# Binding FliT with a nanobody

The target is the flagellar protein FliT from Craterilacuibacter, possibly a single domain of it.

Target sequence: MPASDALLRWQAFSALAEAAREAAEREDWALAISLGEQLAALQQDLPAVDTLKLDDAQHATLRLTLLAIQANIEQSRALMGWERDTLSEEMHHLRTSSRVLDAYSKGA

Starting nanobody (residues numbered sequentially along each chain): QVQLQESGGGLVQAGGSLRLSCAVSGISVSLLVMYWYRQAPGKQRELVAIIAALDITFYADSAKGRFTISRDNTKNTVYLQMDNLKPEDTAVYYCNAKKDSAQYWGQGTQVTVSS

Predicted starting complex, target first:
Amino acid sequence: MPASDALLRWQAFSALAEAAREAAEREDWALAISLGEQLAALQQDLPAVDTLKLDDAQHATLRLTLLAIQANIEQSRALMGWERDTLSEEMHHLRTSSRVLDAYSKGA
Amino acid sequence: QVQLQESGGGLVQAGGSLRLSCAVSGISVSLLVMYWYRQAPGKQRELVAIIAALDITFYADSAKGRFTISRDNTKNTVYLQMDNLKPEDTAVYYCNAKKDSAQYWGQGTQVTVSS
């Protein structure tokens, strides 16, 4: 998968994660759940970060994207009390990617 | 049961426009993440655009500013409006849909842009 396609998919996931957090803040639980289902569908095409060959600008973009995803998913979980649903699987994938991102951040 | 069918391809001069349609049957487009891909001869299939819930959209760099993905829930159809077409846009264009672990593809529609 080209690096630009991979970034596009991570950015799409990030936008949906933000939308889900916003829905949860408004207590629009039906919408938040529906967005979680689409996040699960997008997640299946998200490439492992450590397999990507990125230039410096792409690394910076991906780092910010992953941090935003982590923050929004964590807040949605807190607001909705999500436990063992589709978002638990998404959080596992994001934690793996976040460990790689933390390594990038420290290696700069 | 779920079927995607593209239409609207054809031959067009550079600078022209085309609108591709992806008609979906068997499921509501509102439940799907929808994609447009394209594949030119001898090249890898590449992602062009994504549309998801709330009409949240994303575009590959090659498409930004020229292509617009949209959805009509009443017609259960996804569109790709392609403006200012260039010869390098010549390809077979495919729509793709995802729900849960399932994935669906159309058969593709040819777009040919002459100089």

All structures and binding effects described here are predicted by computation rather than measured in a laboratory.

## 1. I50F+L54I+K98D

With I50F+L54I+K98D, predicted affinity falls sharply from the baseline, the starting nanobody, and no reliable complex emerges. In the baseline's CDR2, I50 lies against target L8 and L54 against target L31. In CDR3, K98 forms a salt bridge with target D45, despite the positive charge of target R9 nearby. Aspartate would turn that attraction into repulsion, but the reshaped hydrophobic side chains may also contribute.

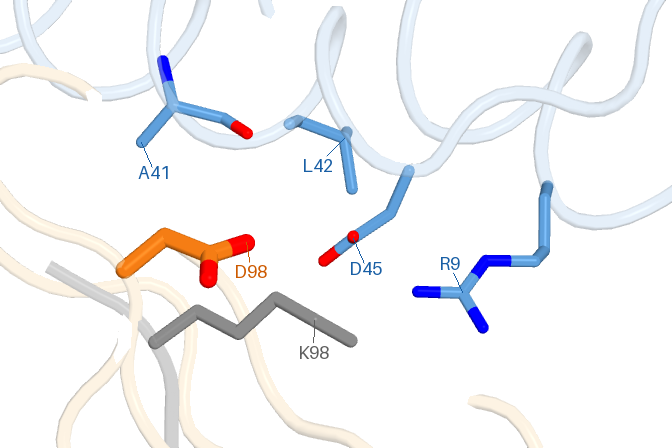
K98D near target R9, A41, L42 and D45, with the old side chain gray, the new one orange and target residues blue. The close-ups each come from a single predicted structure, whose polar contacts are dashed; the discussion ignores those that don't recur across predictions.

## 2. Y35K+F58L+D100N

The Y35K+F58L+D100N mutant is far less likely to bind, by the model, which cannot place it with confidence. In the baseline, Y35 of CDR1 grazes target R9, L42 and D45, while F58 of CDR2 covers target L8, Q11, A12 and A15. Binder D100 makes a backbone hydrogen bond to target Q44. A lysine near R9 and the nonpolar L42 could be costly, though the three edits cannot be separated.

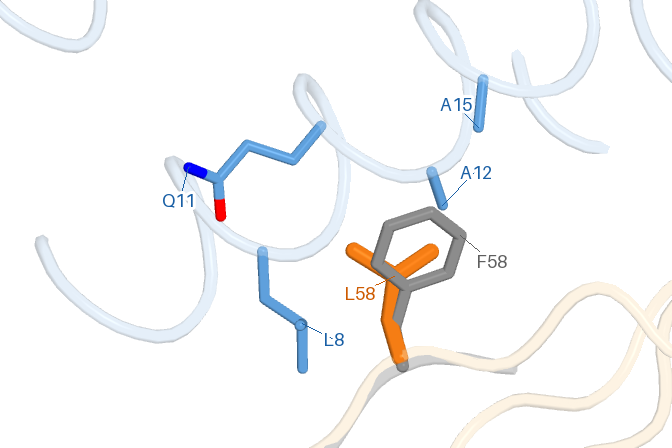
F58L laid onto the baseline pose, beside target L8, Q11, A12 and A15.

## 3. S30R

S30R alone sends computed binding steeply down, leaving no dependable pose. S30, in CDR1, reaches target Q38 through a backbone hydrogen bond, which arginine could in principle also make. The contacts do not explain the loss.

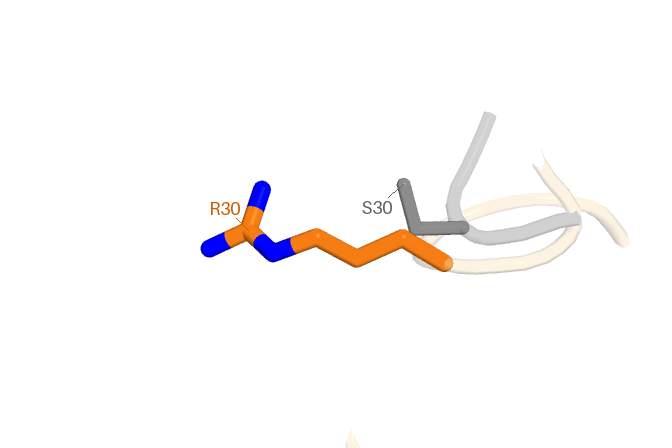
S30R, with no target residue close enough to be drawn.

## 4. Y59F

Y59F leaves predicted affinity essentially unchanged, and the baseline stays. This CDR2 residue only brushes target L8, whether it is tyrosine or phenylalanine. The hydroxyl that the edit removes appears to do little for the interface.

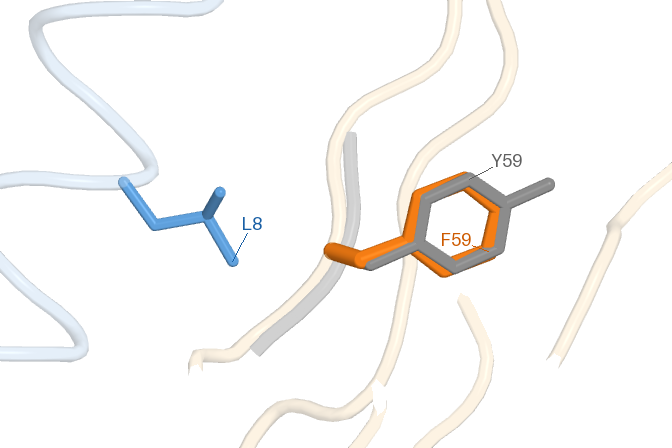
Y59F beside target L8.

## 5. S101E

The calculation has no real preference between S101E and the baseline, so the edit is not kept. Serine at this CDR3 position just reaches target Q44, and the longer glutamate rests against it. The added contact may be too small to matter: more touching surface need not mean a better design.

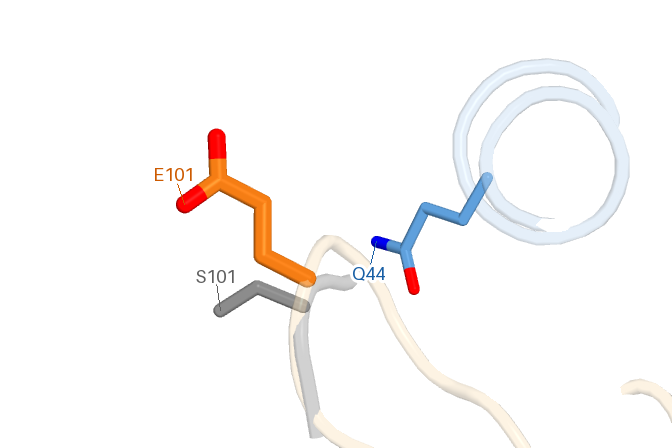
S101E beside target Q44.

## 6. L32N+Y35I+A52T

L32N+Y35I+A52T is predicted to bind much more weakly, and its placement is uncertain. In the baseline, L32 of CDR1 skims target Q38, Y35 lies lightly by target R9, L42 and D45, and A52 of CDR2 meets target L16. Threonine would bring a hydroxyl to a hydrophobic contact, and isoleucine lacks tyrosine's reach. Either could matter, as could the polar asparagine.

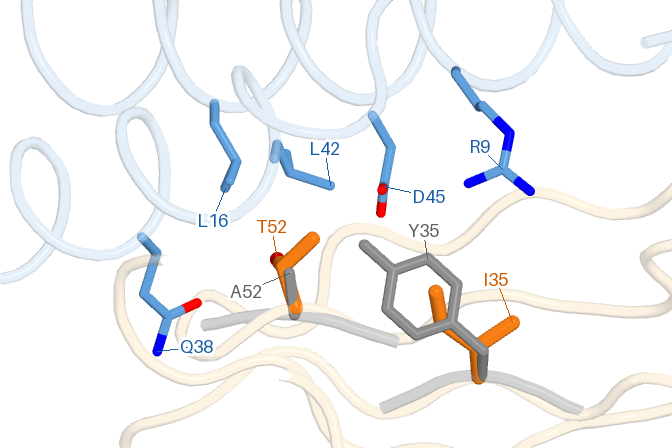
A52T and Y35I laid onto the baseline pose, with target R9, L16, Q38, L42 and D45.

## 7. I50D+L54S+D100E

The calculation strongly disfavors I50D+L54S+D100E and finds no convincing complex. Binder I50 and L54 normally meet target L8 and L31, and charged or polar replacements are poor partners for leucines. That is a plausible cause, although lengthening D100, whose hydrogen bond to target Q44 involves the backbone, is not tested separately.

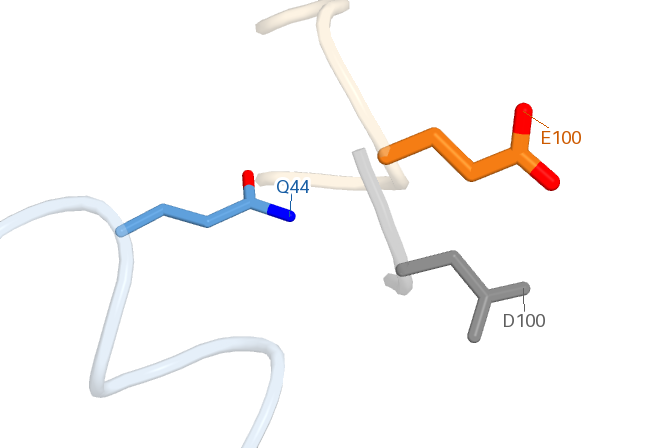
D100E laid onto the baseline pose, beside target Q44.

## 8. S30P

Predicted affinity falls heavily with S30P, and the model settles on no trustworthy pose. Proline restricts the backbone, here at a residue that hydrogen-bonds to target Q38. Since the very different arginine fares as badly, the small serine may help set the shape of CDR1, but the contacts cannot confirm this.

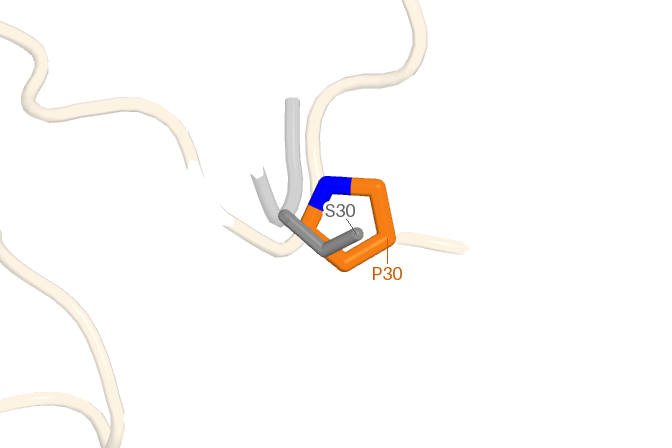
S30P laid onto the baseline pose, with no target residue close enough to be drawn.

## 9. I50Y+K98R+D100T

Computed binding goes down for I50Y+K98R+D100T, and the nanobody shifts on the target. Binder R98 keeps the salt bridge to D45, and T100 keeps the backbone bond to Q44 while also meeting E37. Y50, however, lies against target L42 instead of L8.

The binder's framework loses its hold: Y37 gives up a hydrogen bond to target R9, and L47 leaves L8 and R9. Binder I56 and F58 find target A12 and R9, respectively, but binder D61 approaches the like-charged target D5. The bulky tyrosine may drive this rearrangement, though no mutant isolates it.

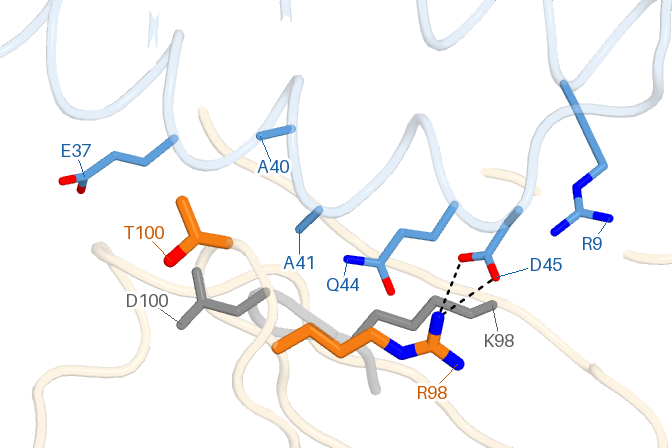
D100T and K98R among target R9, E37, A40, A41, Q44 and D45.

## 10. A53I+Y59H+K98E

By the model, A53I+Y59H+K98E is much less likely to bind, with no credible docking arrangement. The baseline's A53, in CDR2, makes a backbone hydrogen bond to target Q38, and its Y59 hardly reaches target L8. Glutamate at 98 would again set a negative charge against target D45. That is a likely liability, and crowding by the branched I53 could add to it.

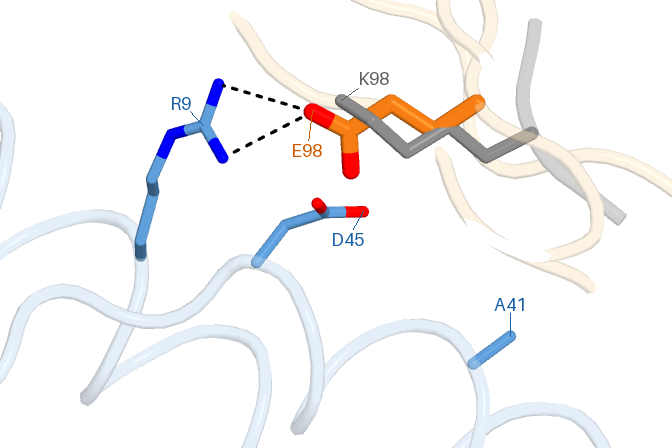
K98E near target R9, A41 and D45.

## 11. F58A

F58A raises predicted affinity and becomes the new baseline. Alanine retains contact with target L8 and A12 but gives up the ring's contacts with Q11 and A15. Meanwhile binder Y35 settles against target L42, and binder I50 gains R9 and A12. Removing the ring apparently lets its neighbors sit closer to the target. The earlier F58L came with two other edits, so it says little about how much bulk fits here.

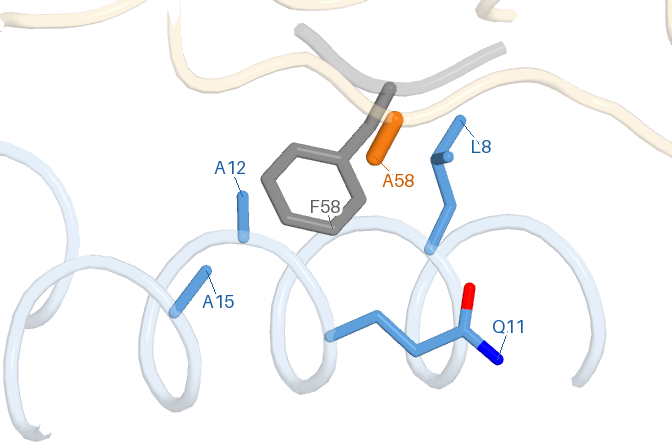
F58A beside target L8, Q11, A12 and A15.

## 12. V33Q

On the F58A baseline, V33Q is predicted to bind far more weakly, and no well-supported pose remains. V33, in CDR1, nestles against target Q38 and L42. Glutamine is longer and polar, and burying its amide beside a leucine would cost hydrogen bonds to water. The position probably needs a nonpolar side chain.

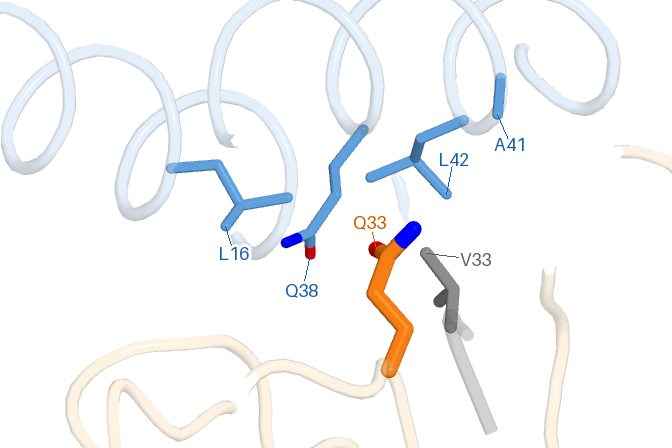
V33Q among target L16, Q38, A41 and L42.

## 13. L54F

L54F is heavily disfavored by the calculation, which yields only a doubtful complex. In the current baseline, binder L54 rests on target L35. Phenylalanine is also hydrophobic, so the difficulty is presumably the size or shape of its rigid ring. The mutants carrying isoleucine or serine here fit a preference for leucine, though both include other edits.

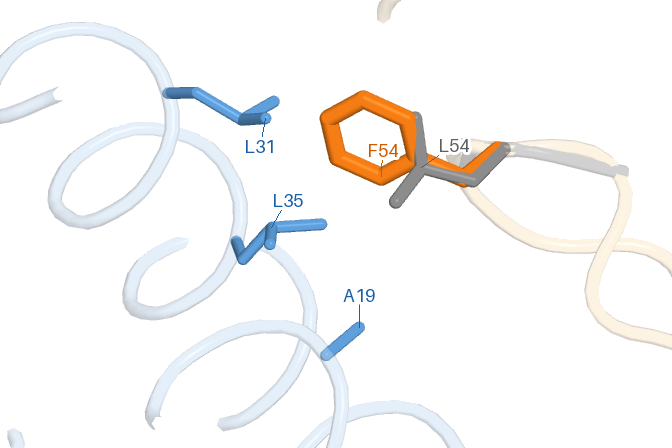
L54F laid onto the baseline pose, near target A19, L31 and L35.

## 14. A53N+A58G+K98E

With A53N+A58G+K98E, computed binding goes down despite several new contacts. Binder N53 keeps the backbone bond to target Q38, adds a hydrogen bond to S34 and leans on L35. Binder L32 gains a backbone bond to Q38, L54 regains L31, and S101 hydrogen-bonds to Q44 as D100 lets go of it.

Against this, G58 loses target A12 and scarcely meets L8, while E98 trades the salt bridge for a like-charge approach to target D45. These losses probably outweigh the gains, so asparagine's own effect remains unknown.

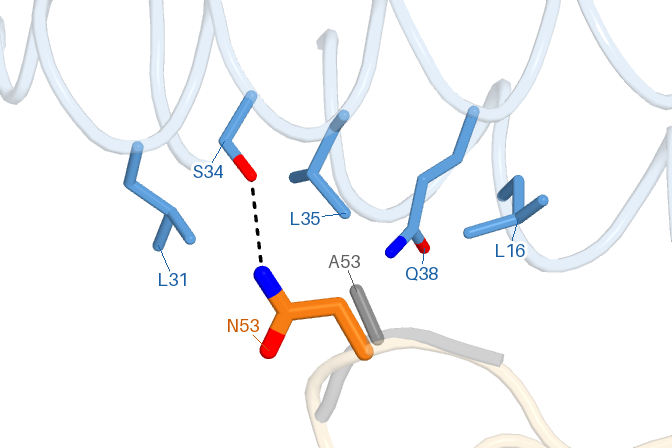
A53N among target L16, L31, S34, L35 and Q38.

## 15. V33I

The V33I mutant is predicted to bind more tightly, and the edit joins F58A in the baseline. Isoleucine meets the same target residues as valine, Q38 and L42, and its extra carbon may fill the space better while staying nonpolar, as glutamine does not.

Binder K98 now lies against target A41, hydrogen-bonds to Q44 and is no longer close to R9. The backbone bonds from binder S30 to Q38 and from D100 to Q44 disappear, suggesting that neither is essential.

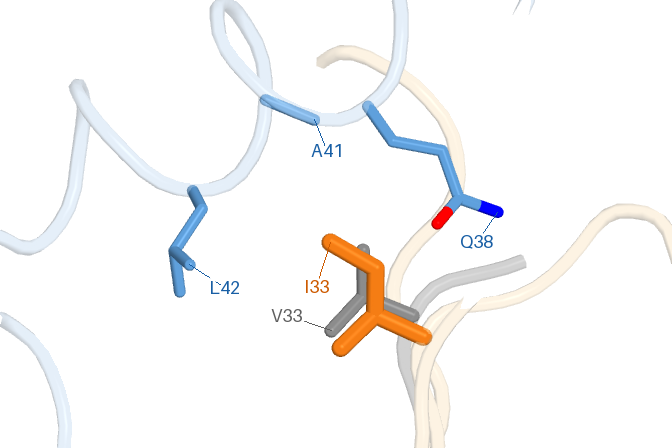
V33I beside target Q38, A41 and L42.

## 16. A52L+K98R+D100G

Predicted affinity rises with A52L+K98R+D100G, and all three edits are kept. Where binder A52 met only target L16, leucine spans A12, L16 and L42, a nonpolar patch well suited to it. R98 holds the D45 salt bridge and the A41 contact but drops lysine's hydrogen bond to Q44. G100 restores a backbone bond to Q44, which aspartate was only grazing, and removes a negative charge.

Binder I33 also reaches target A41, and Y35 rests on and hydrogen-bonds to D45, while I50 loses L8 and A12. No single edit can take the credit, particularly as K98R also appears in the disfavored mutant 9.

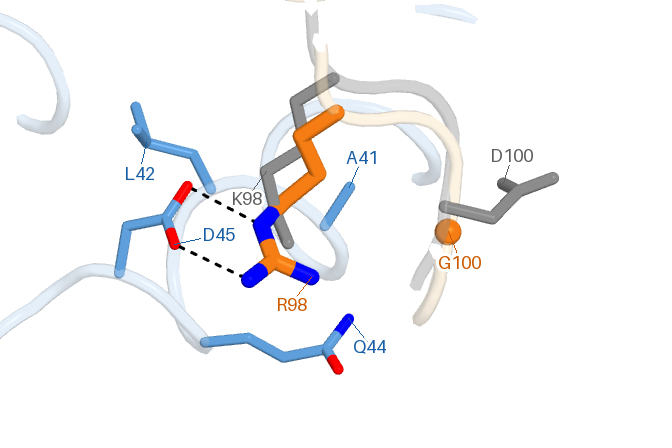
K98R and D100G beside target A41, L42, Q44 and D45.

## The final design and what FliT wants

The best design carries V33I+A52L+F58A+K98R+D100G. It is predicted to bind far more tightly than the starting nanobody, with a confidently modelled interface.

Final sequence: QVQLQESGGGLVQAGGSLRLSCAVSGISVSLLIMYWYRQAPGKQRELVAIILALDITAYADSAKGRFTISRDNTKNTVYLQMDNLKPEDTAVYYCNARKGSAQYWGQGTQVTVSS

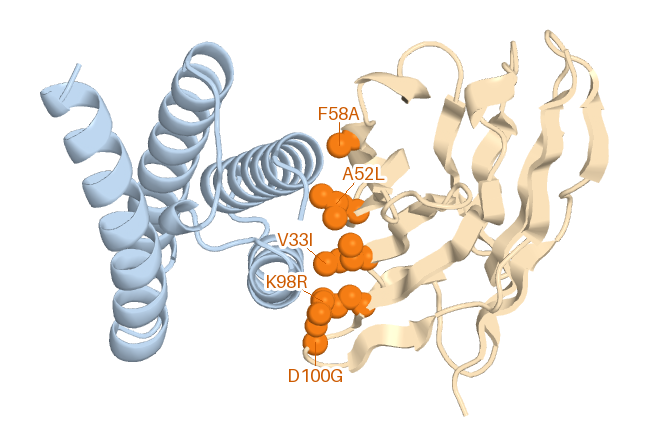
The final complex, with the target pale blue, the binder pale orange and the side chains that differ from the start as orange spheres.

The predictions favor aliphatic side chains fitted closely to the target's helices. Binder I33 covers target Q38, A41 and L42, and L52 spans A12, L16 and L42. L54 meets L31 and L35, and I56 meets A15 and L16. At binder position 58, a small alanine against L8 and A12 does better than phenylalanine. The preferences at 33, 54 and 58 rest on single edits, whereas leucine at 52 is supported only in combination.

Around this hydrophobic surface, the favored designs keep a positive residue at binder position 98 to pair with target D45, which in the final design also hydrogen-bonds to Y35. Framework Y37 hydrogen-bonds to target R9, I50 rests against R9, and L47 lies along D5, L8 and R9. Binder A53 and G100, both small, make backbone hydrogen bonds to target Q38 and Q44. The edits tried at 59 and 101 on their own make little difference.

The calculations argue against glutamine at binder position 33, phenylalanine at 54, and arginine or proline in place of S30. Less directly, since the evidence comes from combined edits, they discourage an acidic residue at 98 and the replacement of Y35 or I50.